Side-chain swaps in a minibinder against a Chloroflexota virulence factor domain-containing protein

The starting design was an 83-residue minibinder that laid two helices against its target, a virulence factor domain-containing protein from Chloroflexota (possibly a single domain of it). All structures and outcomes were computed, and none was confirmed by experiment.

Target sequence: MTKVQIISWRDIPVQVRVKNGRFRQSQKLSSRFQQTVYRAAYRDKAIYGDAYREEWTLSKWQGREGEGGDVLTAVSAELEAAYNDERLDQLARNKGYEPHDN

Starting binder sequence: SELEFEIEDLIKEMKRMIKMIKQEKKELKQLIKEYIENGGKSKKAAKQYEKAIKDKIAEIRNSFIILDMVYKQVEKKKKKLAQ

Predicted structure:
């Protein structure tokens, strides 16, 4: 059982980490994700303050079937597909947050 | 103990992150070298290198923030262990 952790700034993922037994690996998503973080933080005027640093998160480790390297590749590809350029632009315009109905 | 193992595992992760940051710094140095050698060939080339350098600097800053987050997890666990 591989465990997966996502590193994010607000609602914008930037990196995937995996562990399985002693196996450990991480992979940064494509550069457009961190560029979106910069755009969102700049728009919120957060880029230069304590809020920027405080909004980084490490998700809980979640289980996924498969070998560590394969899981890392699969999760990364899923995030790349789910976060198309339109969704990332909306995140940048909305200060790093997904639309919230409540 | 389980907590001691968790602390050791996080410290190993920090070491891997430090290696990644060293690689990112090497990539930045290479980008700066390429900018010096090729950036004057056109305005388009200069702007492309300047953007790549800015992006790499931001990437390195973010890597240090994430490293600090893991370090704080180690410190929190060390305090729990000392109780």
């Amino acid at each position: 059982m591989t465990k997966v952790q996502i590193i994010s700034w607000r609602d914008i993922p930037v990196q995937v980490r995996v562990k399985n037994g002693r196996f450990r690996q991480s992979q940064k998503l494509s550069s457009r994700f961190q560029q979106t973080v910069y755009r969102a933080a700049y728009r919120d005027k957060a880029i230069y303050g304590d809020a920027y640093r405080e909004e980084w998160t490490l998700s809980k480790w979640q289980g996924r079937e498969g070998e560590g390297g394969d899981v890392l590749t699969a999760v990364s590809a899923e995030l790349e597909a789910a976060y198309n350029d339109e969704r990332l632009d909306q995140l940048a315009r909305n200060k790093g947050y997904e639309p919230h109905d409540n | 103990s389980e907590l001691e193992f968790e602390i050791e595992d996080l410290i190993k992760e920090m070491k891997r992150m430090i290696k990644m940051i060293k690689q990112e710094k090497k990539e930045l140095k290479q980008l700066i070298k390429e900018y010096i050698e090729n950036g004057g060939k056109s305005k388009k080339a200069a702007k492309q290198y300047e953007k790549a350098i800015k992006d790499k600097i931001a990437e390195i800053r973010n890597s240090f923030i994430i490293l600090d987050m893991v370090y704080k997890q180690v410190e929190k666990k060390k305090k729990k262990l000392a109780q």

Binder helix 1 faced a basic stretch of the target, with D9, E13 and E24 forming salt bridges to target R24, R17 and K28, respectively. Helix 2 made polar contacts with target K28, Q34, Q35, Y52 and R53, and its I65, I66 and M69 covered the surface around target W56. Each round applied swaps to the working design, the best so far, and was compared with it.

Round 1. E13A+E24R changed two binder glutamates, which had been paired with target R17 and K28. The modelled interaction got much weaker, and the binder could not be placed reliably. Alanine cannot form a salt bridge and arginine would repel a lysine, so lost charge complementarity was the likely cause, though neither swap was tested alone.

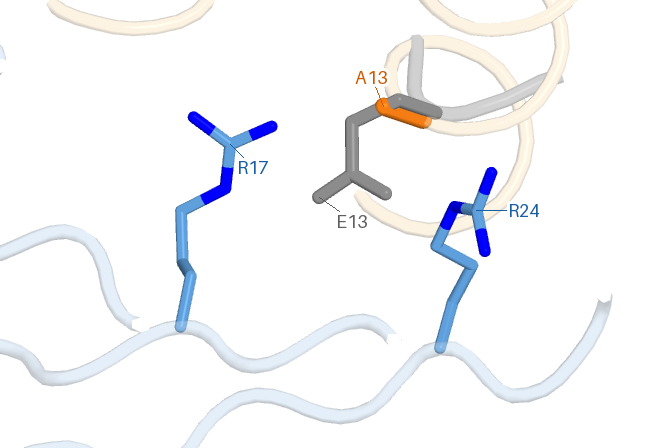
E13A overlaid on the earlier pose near target R17 and R24, with the old side chain gray, the new one orange and target residues blue. Dashes in these pictures mark polar contacts in a single prediction; some don't hold up in repeat predictions, and the text doesn't count them.

Round 2. D9G+E24Q neutralized the binder's partners for target R24 and K28. The variant scored far below the starting design and had no dependable docking position. It gave up two salt bridges, and glycine may also have loosened helix 1.

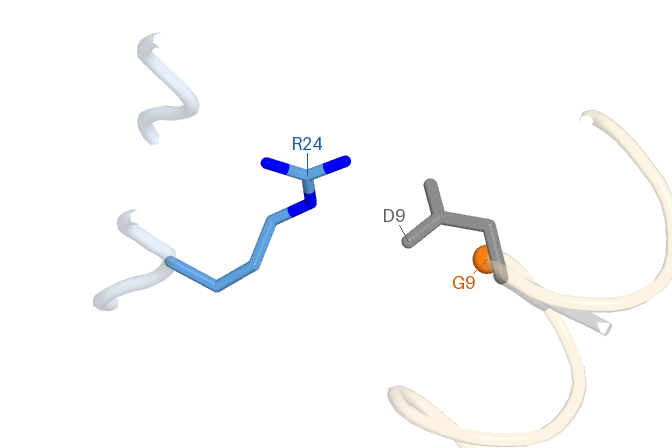
D9G overlaid on the earlier pose beside target R24.

Round 3. E13R+I66Y replaced the glutamate paired with target R17 and an isoleucine resting on target I7 and W56. This was expected to be a much weaker binder, and its placement was uncertain. Arginine facing arginine could have been repulsive, and tyrosine may have been too large for the space.

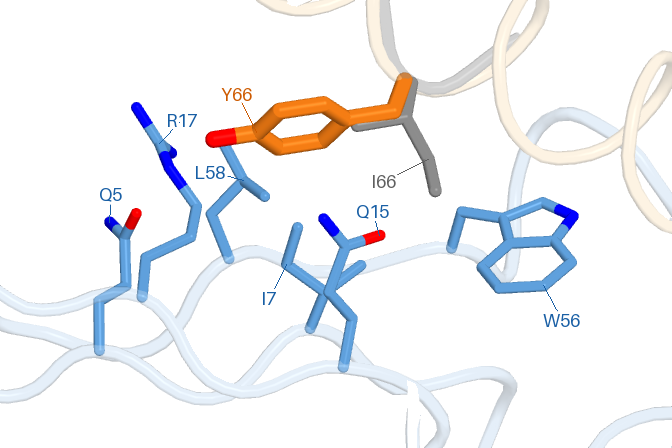
I66Y overlaid on the earlier pose among target I7, Q15, R17, W56 and L58.

Round 4. K51W+I66Y altered a lysine that only grazed target Q35, along with the isoleucine on target I7 and W56. The pair came out far behind in the prediction, again without a settled binding mode. Tyrosine at binder position 66 was common to this round and the last, which suggested crowding there, although the tryptophan could have contributed.

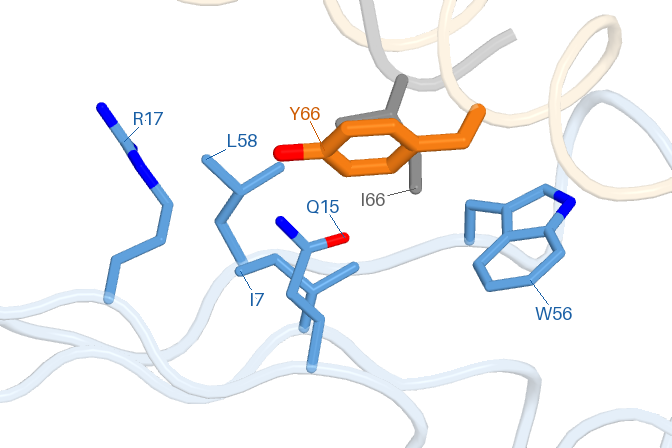
I66Y with target I7, Q15, R17, W56 and L58.

Round 5. R16N+E59K removed an arginine lying against the like-charged target R24 and reversed the charge of a glutamate bridged to target K28. The variant scored far below the starting design, and no trustworthy complex emerged. Any relief of repulsion near target R24 was probably outweighed by setting one lysine against another.

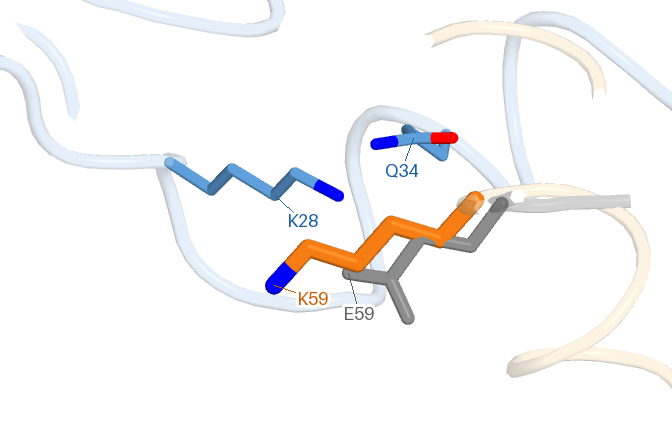
E59K overlaid on the earlier pose near target K28 and Q34.

Round 6. M17E+I65Y changed a methionine in marginal contact with target R17 and an isoleucine lying on target Y52, R53 and W56. The modelled interaction got stronger, and this became the working design. Binder E17 formed a salt bridge with target K28, while binder E59 lost its own. Binder Y65 kept the isoleucine's neighbors, A58 came against target Y38, and R16 no longer leaned on target R24. An added acid plausibly suited the basic surface, but the gain could not be assigned to either swap.

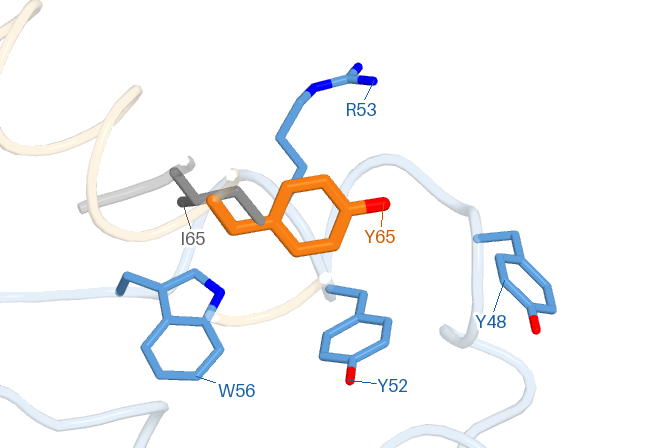
I65Y with target Y48, Y52, R53 and W56.

Round 7. K51L+Y65E replaced the lysine skimming target Q35 and the tyrosine covering target Y52, R53 and W56. The result was expected to be a much weaker binder than the working design. Binder L51 made no lasting contact, whereas E65 stayed against both aromatic rings and formed a salt bridge with target R53. That bridge probably did not repay the cost of stripping water from a carboxylate on an aromatic patch.

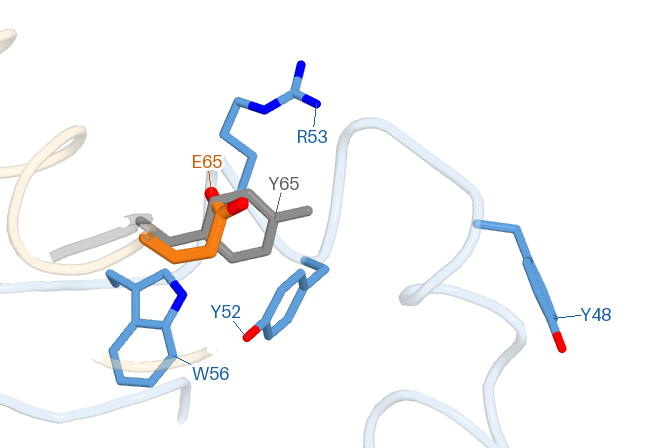
Y65E with target Y48, Y52, R53 and W56.

Round 8. E13M+K72I changed a glutamate that was hydrogen-bonded to target Q15 and paired with target R17, plus a lysine brushing target E54. The variant scored about level with the working design and was not kept. Binder M13 lay across target I7, R17 and L58, and I72 found no consistent partner. The long, flexible methionine apparently made up for the lost polar bonds with nonpolar contact.

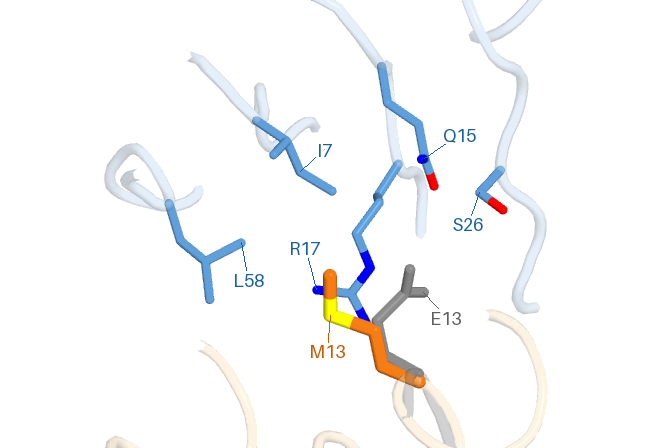
E13M with target I7, Q15, R17, S26 and L58.

Round 9. E17K+N62S replaced the glutamate bridged to target K28 and an asparagine that hydrogen-bonded to target Q34 and Y52 while touching W56. The modelled interaction was essentially unchanged, and the working design stood. Binder K17 bonded to target Q15, and S62 kept target Y52 and W56 but lost Q34. Binder S63 lost its bond to target K28, but binder E59 regained its salt bridge there, which may have cushioned the charge reversal.

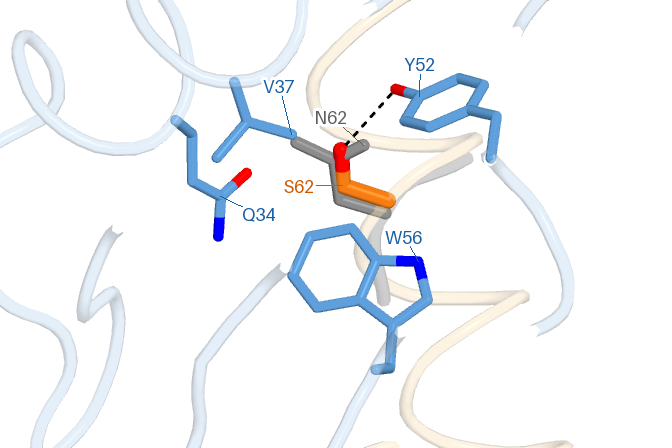
N62S with target Q34, V37, Y52 and W56.

Round 10. F5W+I66T altered a phenylalanine with no regular target partner and the isoleucine on target I7 and W56. The pair came out roughly even in the prediction and was set aside. Binder W5 also stayed clear of the target, and T66 retained target I7 but not W56. Threonine is compact and branched like isoleucine, so it may have fitted where tyrosine seemed not to.

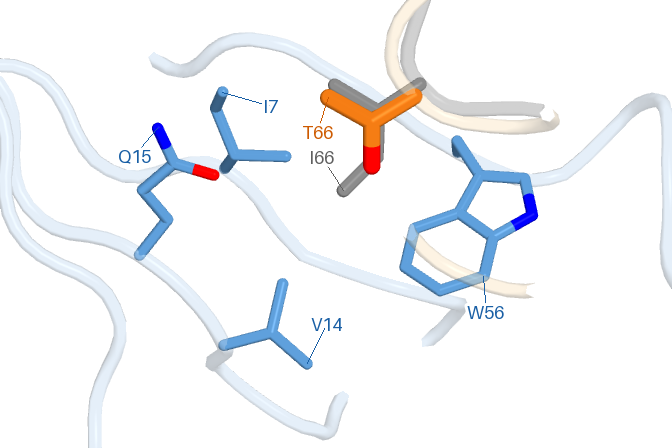
I66T with target I7, V14, Q15 and W56.

Round 11. E13I+Q73E changed the glutamate engaging target Q15 and R17 and a glutamine just reaching target L58. The variant scored far below the working design, with no reliable placement. Since methionine had been tolerated at binder position 13, losing the charge was an incomplete explanation. Isoleucine may have lacked the reach to compensate, or the new acid may have sat poorly near the target leucine.

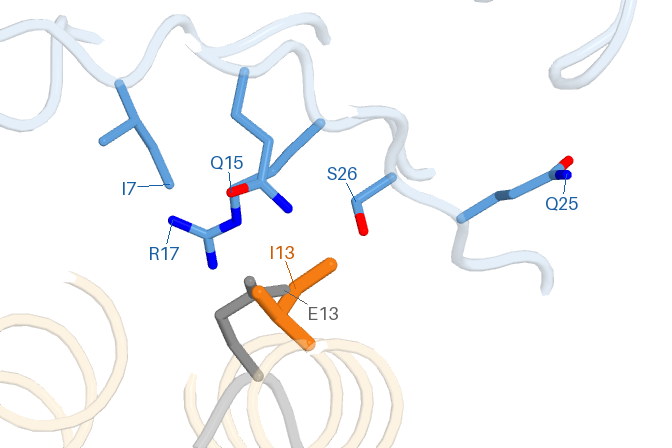
E13I with target I7, Q15, R17, Q25 and S26.

Round 12. A58F+Y65I enlarged an alanine touching target Y38 and restored the original residue over target Y52, R53 and W56. This was expected to be a much stronger binder, and it became the working design. Binder F58 nestled among target V37, Y38, I47 and Y52, and I65 kept the tyrosine's partners. In helix 1, binder F5, E8 and D9 engaged target R22, while D9 lost its bridge to target R24 and E13 no longer rested on target R17. The ring probably drove the gain by filling a hydrophobic pocket that alanine left mostly empty, although it was not tested alone.

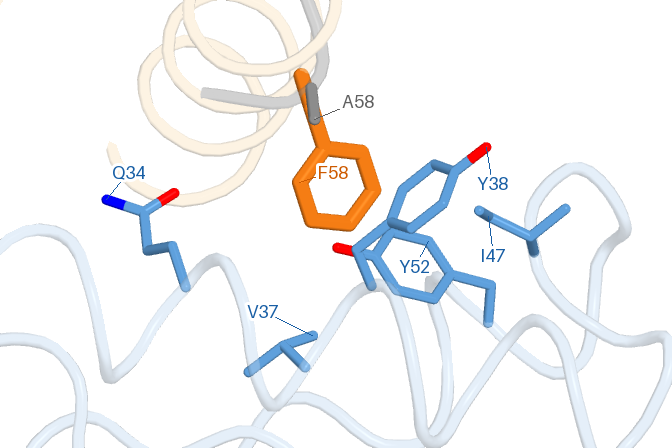
A58F with target Q34, V37, Y38, I47 and Y52.

Round 13. E17S+F58M replaced a glutamate now hydrogen-bonded to target Q15 and the phenylalanine amid target V37, Y38, I47 and Y52. The modelled interaction got much weaker. Binder S17 bonded to target R17, and M58 kept three of the ring's neighbors but missed target V37. Helix 1 also shifted its contacts from target R22 toward R24. Methionine likely filled the pocket less well than a flat, rigid ring, though the serine may have shared in the loss.

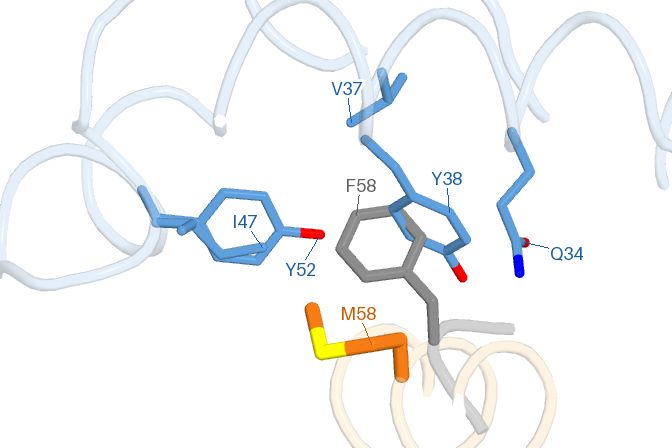
F58M with target Q34, V37, Y38, I47 and Y52.

Round 14. R16M+R61K changed two binder arginines, the first bonded to the backbone of target R24 and the second bonded to the backbone of target I47 while lying on Y52. The variant scored about the same as the working design and was not adopted. Binder M16 spread over target R17, R24, Q25 and S26, whereas K61 held no stable contact. Binder D9 turned to target K19 and R24 as the contacts with R22 disappeared. Gains and losses may have cancelled, and the grip on target R22 appeared replaceable.

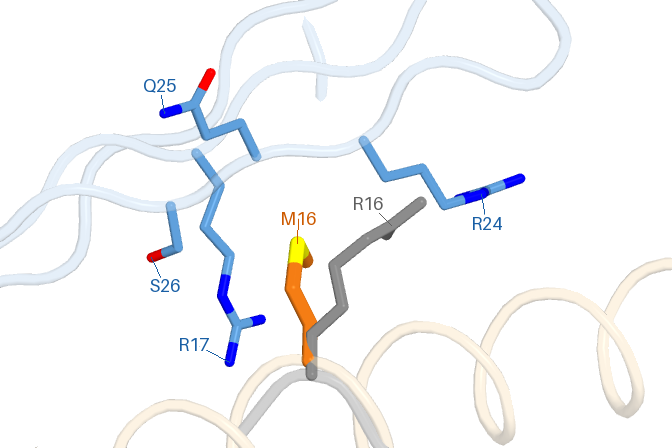
R16M near target R17, R24, Q25 and S26, with the old binder overlaid on the new pose.

Round 15. D9Q+E13T neutralized an aspartate paired with target R22 and a glutamate paired with target R17 and R24. The variant came out far behind in the prediction. Binder Q9 and T13 made only glancing contact with target R24 and R17, respectively, and binder E8, L10 and R16 also lost contacts with the target arginines. With neither the charges nor new nonpolar contact, this part of helix 1 seemed to lose its hold.

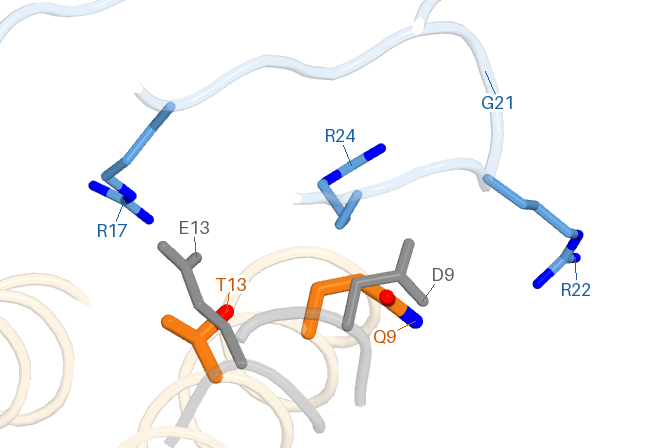
D9Q+E13T with target R17, G21, R22 and R24.

Round 16. E13K+E59D reversed the charge facing target R17 and R24 and shortened a glutamate resting on target Q34. A much weaker binder was predicted, and its position on the target was unresolved. Repulsion between the lysine and the arginines was the likelier cause, in line with round 3, though aspartate is also less favorable in a helix.

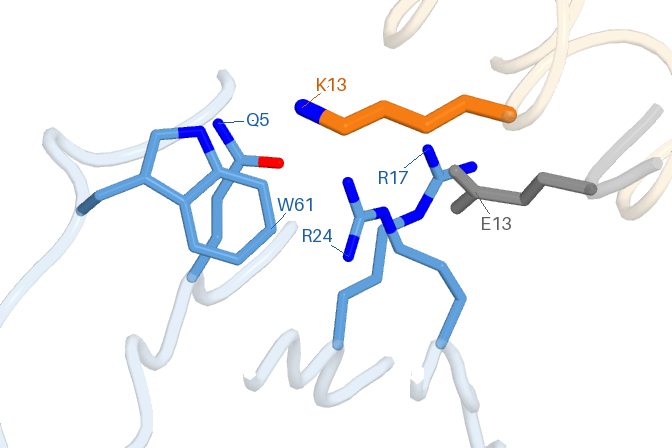
E13K with target Q5, R17, R24 and W61.

Round 17. K51R+M69Q changed the lysine at the edge of target Q35 and a methionine stretched over target W56, T57 and L58. The variant scored below the working design. Binder R51 made no persistent contact. Binder Q69 still touched target W56 and hydrogen-bonded to the backbone of R53 and W56, but left T57 and L58, while helix 1 again traded target R22 for K19 and R24. The hydrogen bonds probably did not make up for the lost nonpolar cover.

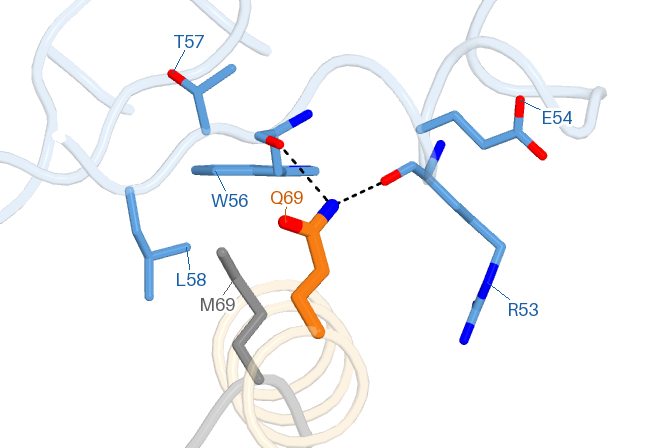
M69Q with target R53, E54, W56, T57 and L58.

The best design overall was that of round 12, which differed from the start only by M17E+A58F. It was expected to be a much stronger binder than the starting design, and its interface was predicted with confidence.

Final binder sequence: SELEFEIEDLIKEMKREIKMIKQEKKELKQLIKEYIENGGKSKKAAKQYEKAIKDKIFEIRNSFIILDMVYKQVEKKKKKLAQ

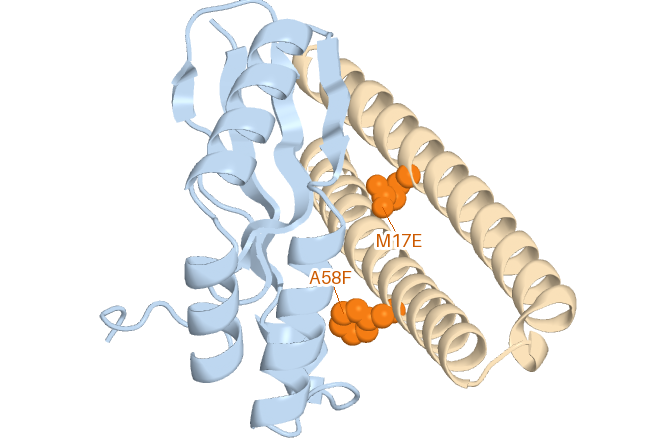
The whole final complex, with the target pale blue, the binder pale orange and the side chains that differ from the start as orange spheres.

With the caveat that swaps were always made in pairs, the predictions favored a hydrophobic anchor on helix 2, above all phenylalanine at binder position 58 in the pocket of target V37, Y38, I47 and Y52. Around target W56, they favored isoleucine or tyrosine at binder position 65, a compact branched residue at 66 and methionine at 69. Binder N62 added hydrogen bonds, though a variant with serine there held level.

On helix 1, the predictions favored acids facing the target's R17, R22, R24 and K28, especially at binder positions 9, 13 and 24. Methionine was a tolerated alternative at binder position 13, and the charge at 17 appeared less critical. The choices to avoid were positive charges at binder positions 13, 24 and 59, removal of two helix 1 acids at once, tyrosine at 66, and glutamate at 65 or glutamine at 69, even where these offered a new salt bridge or hydrogen bond.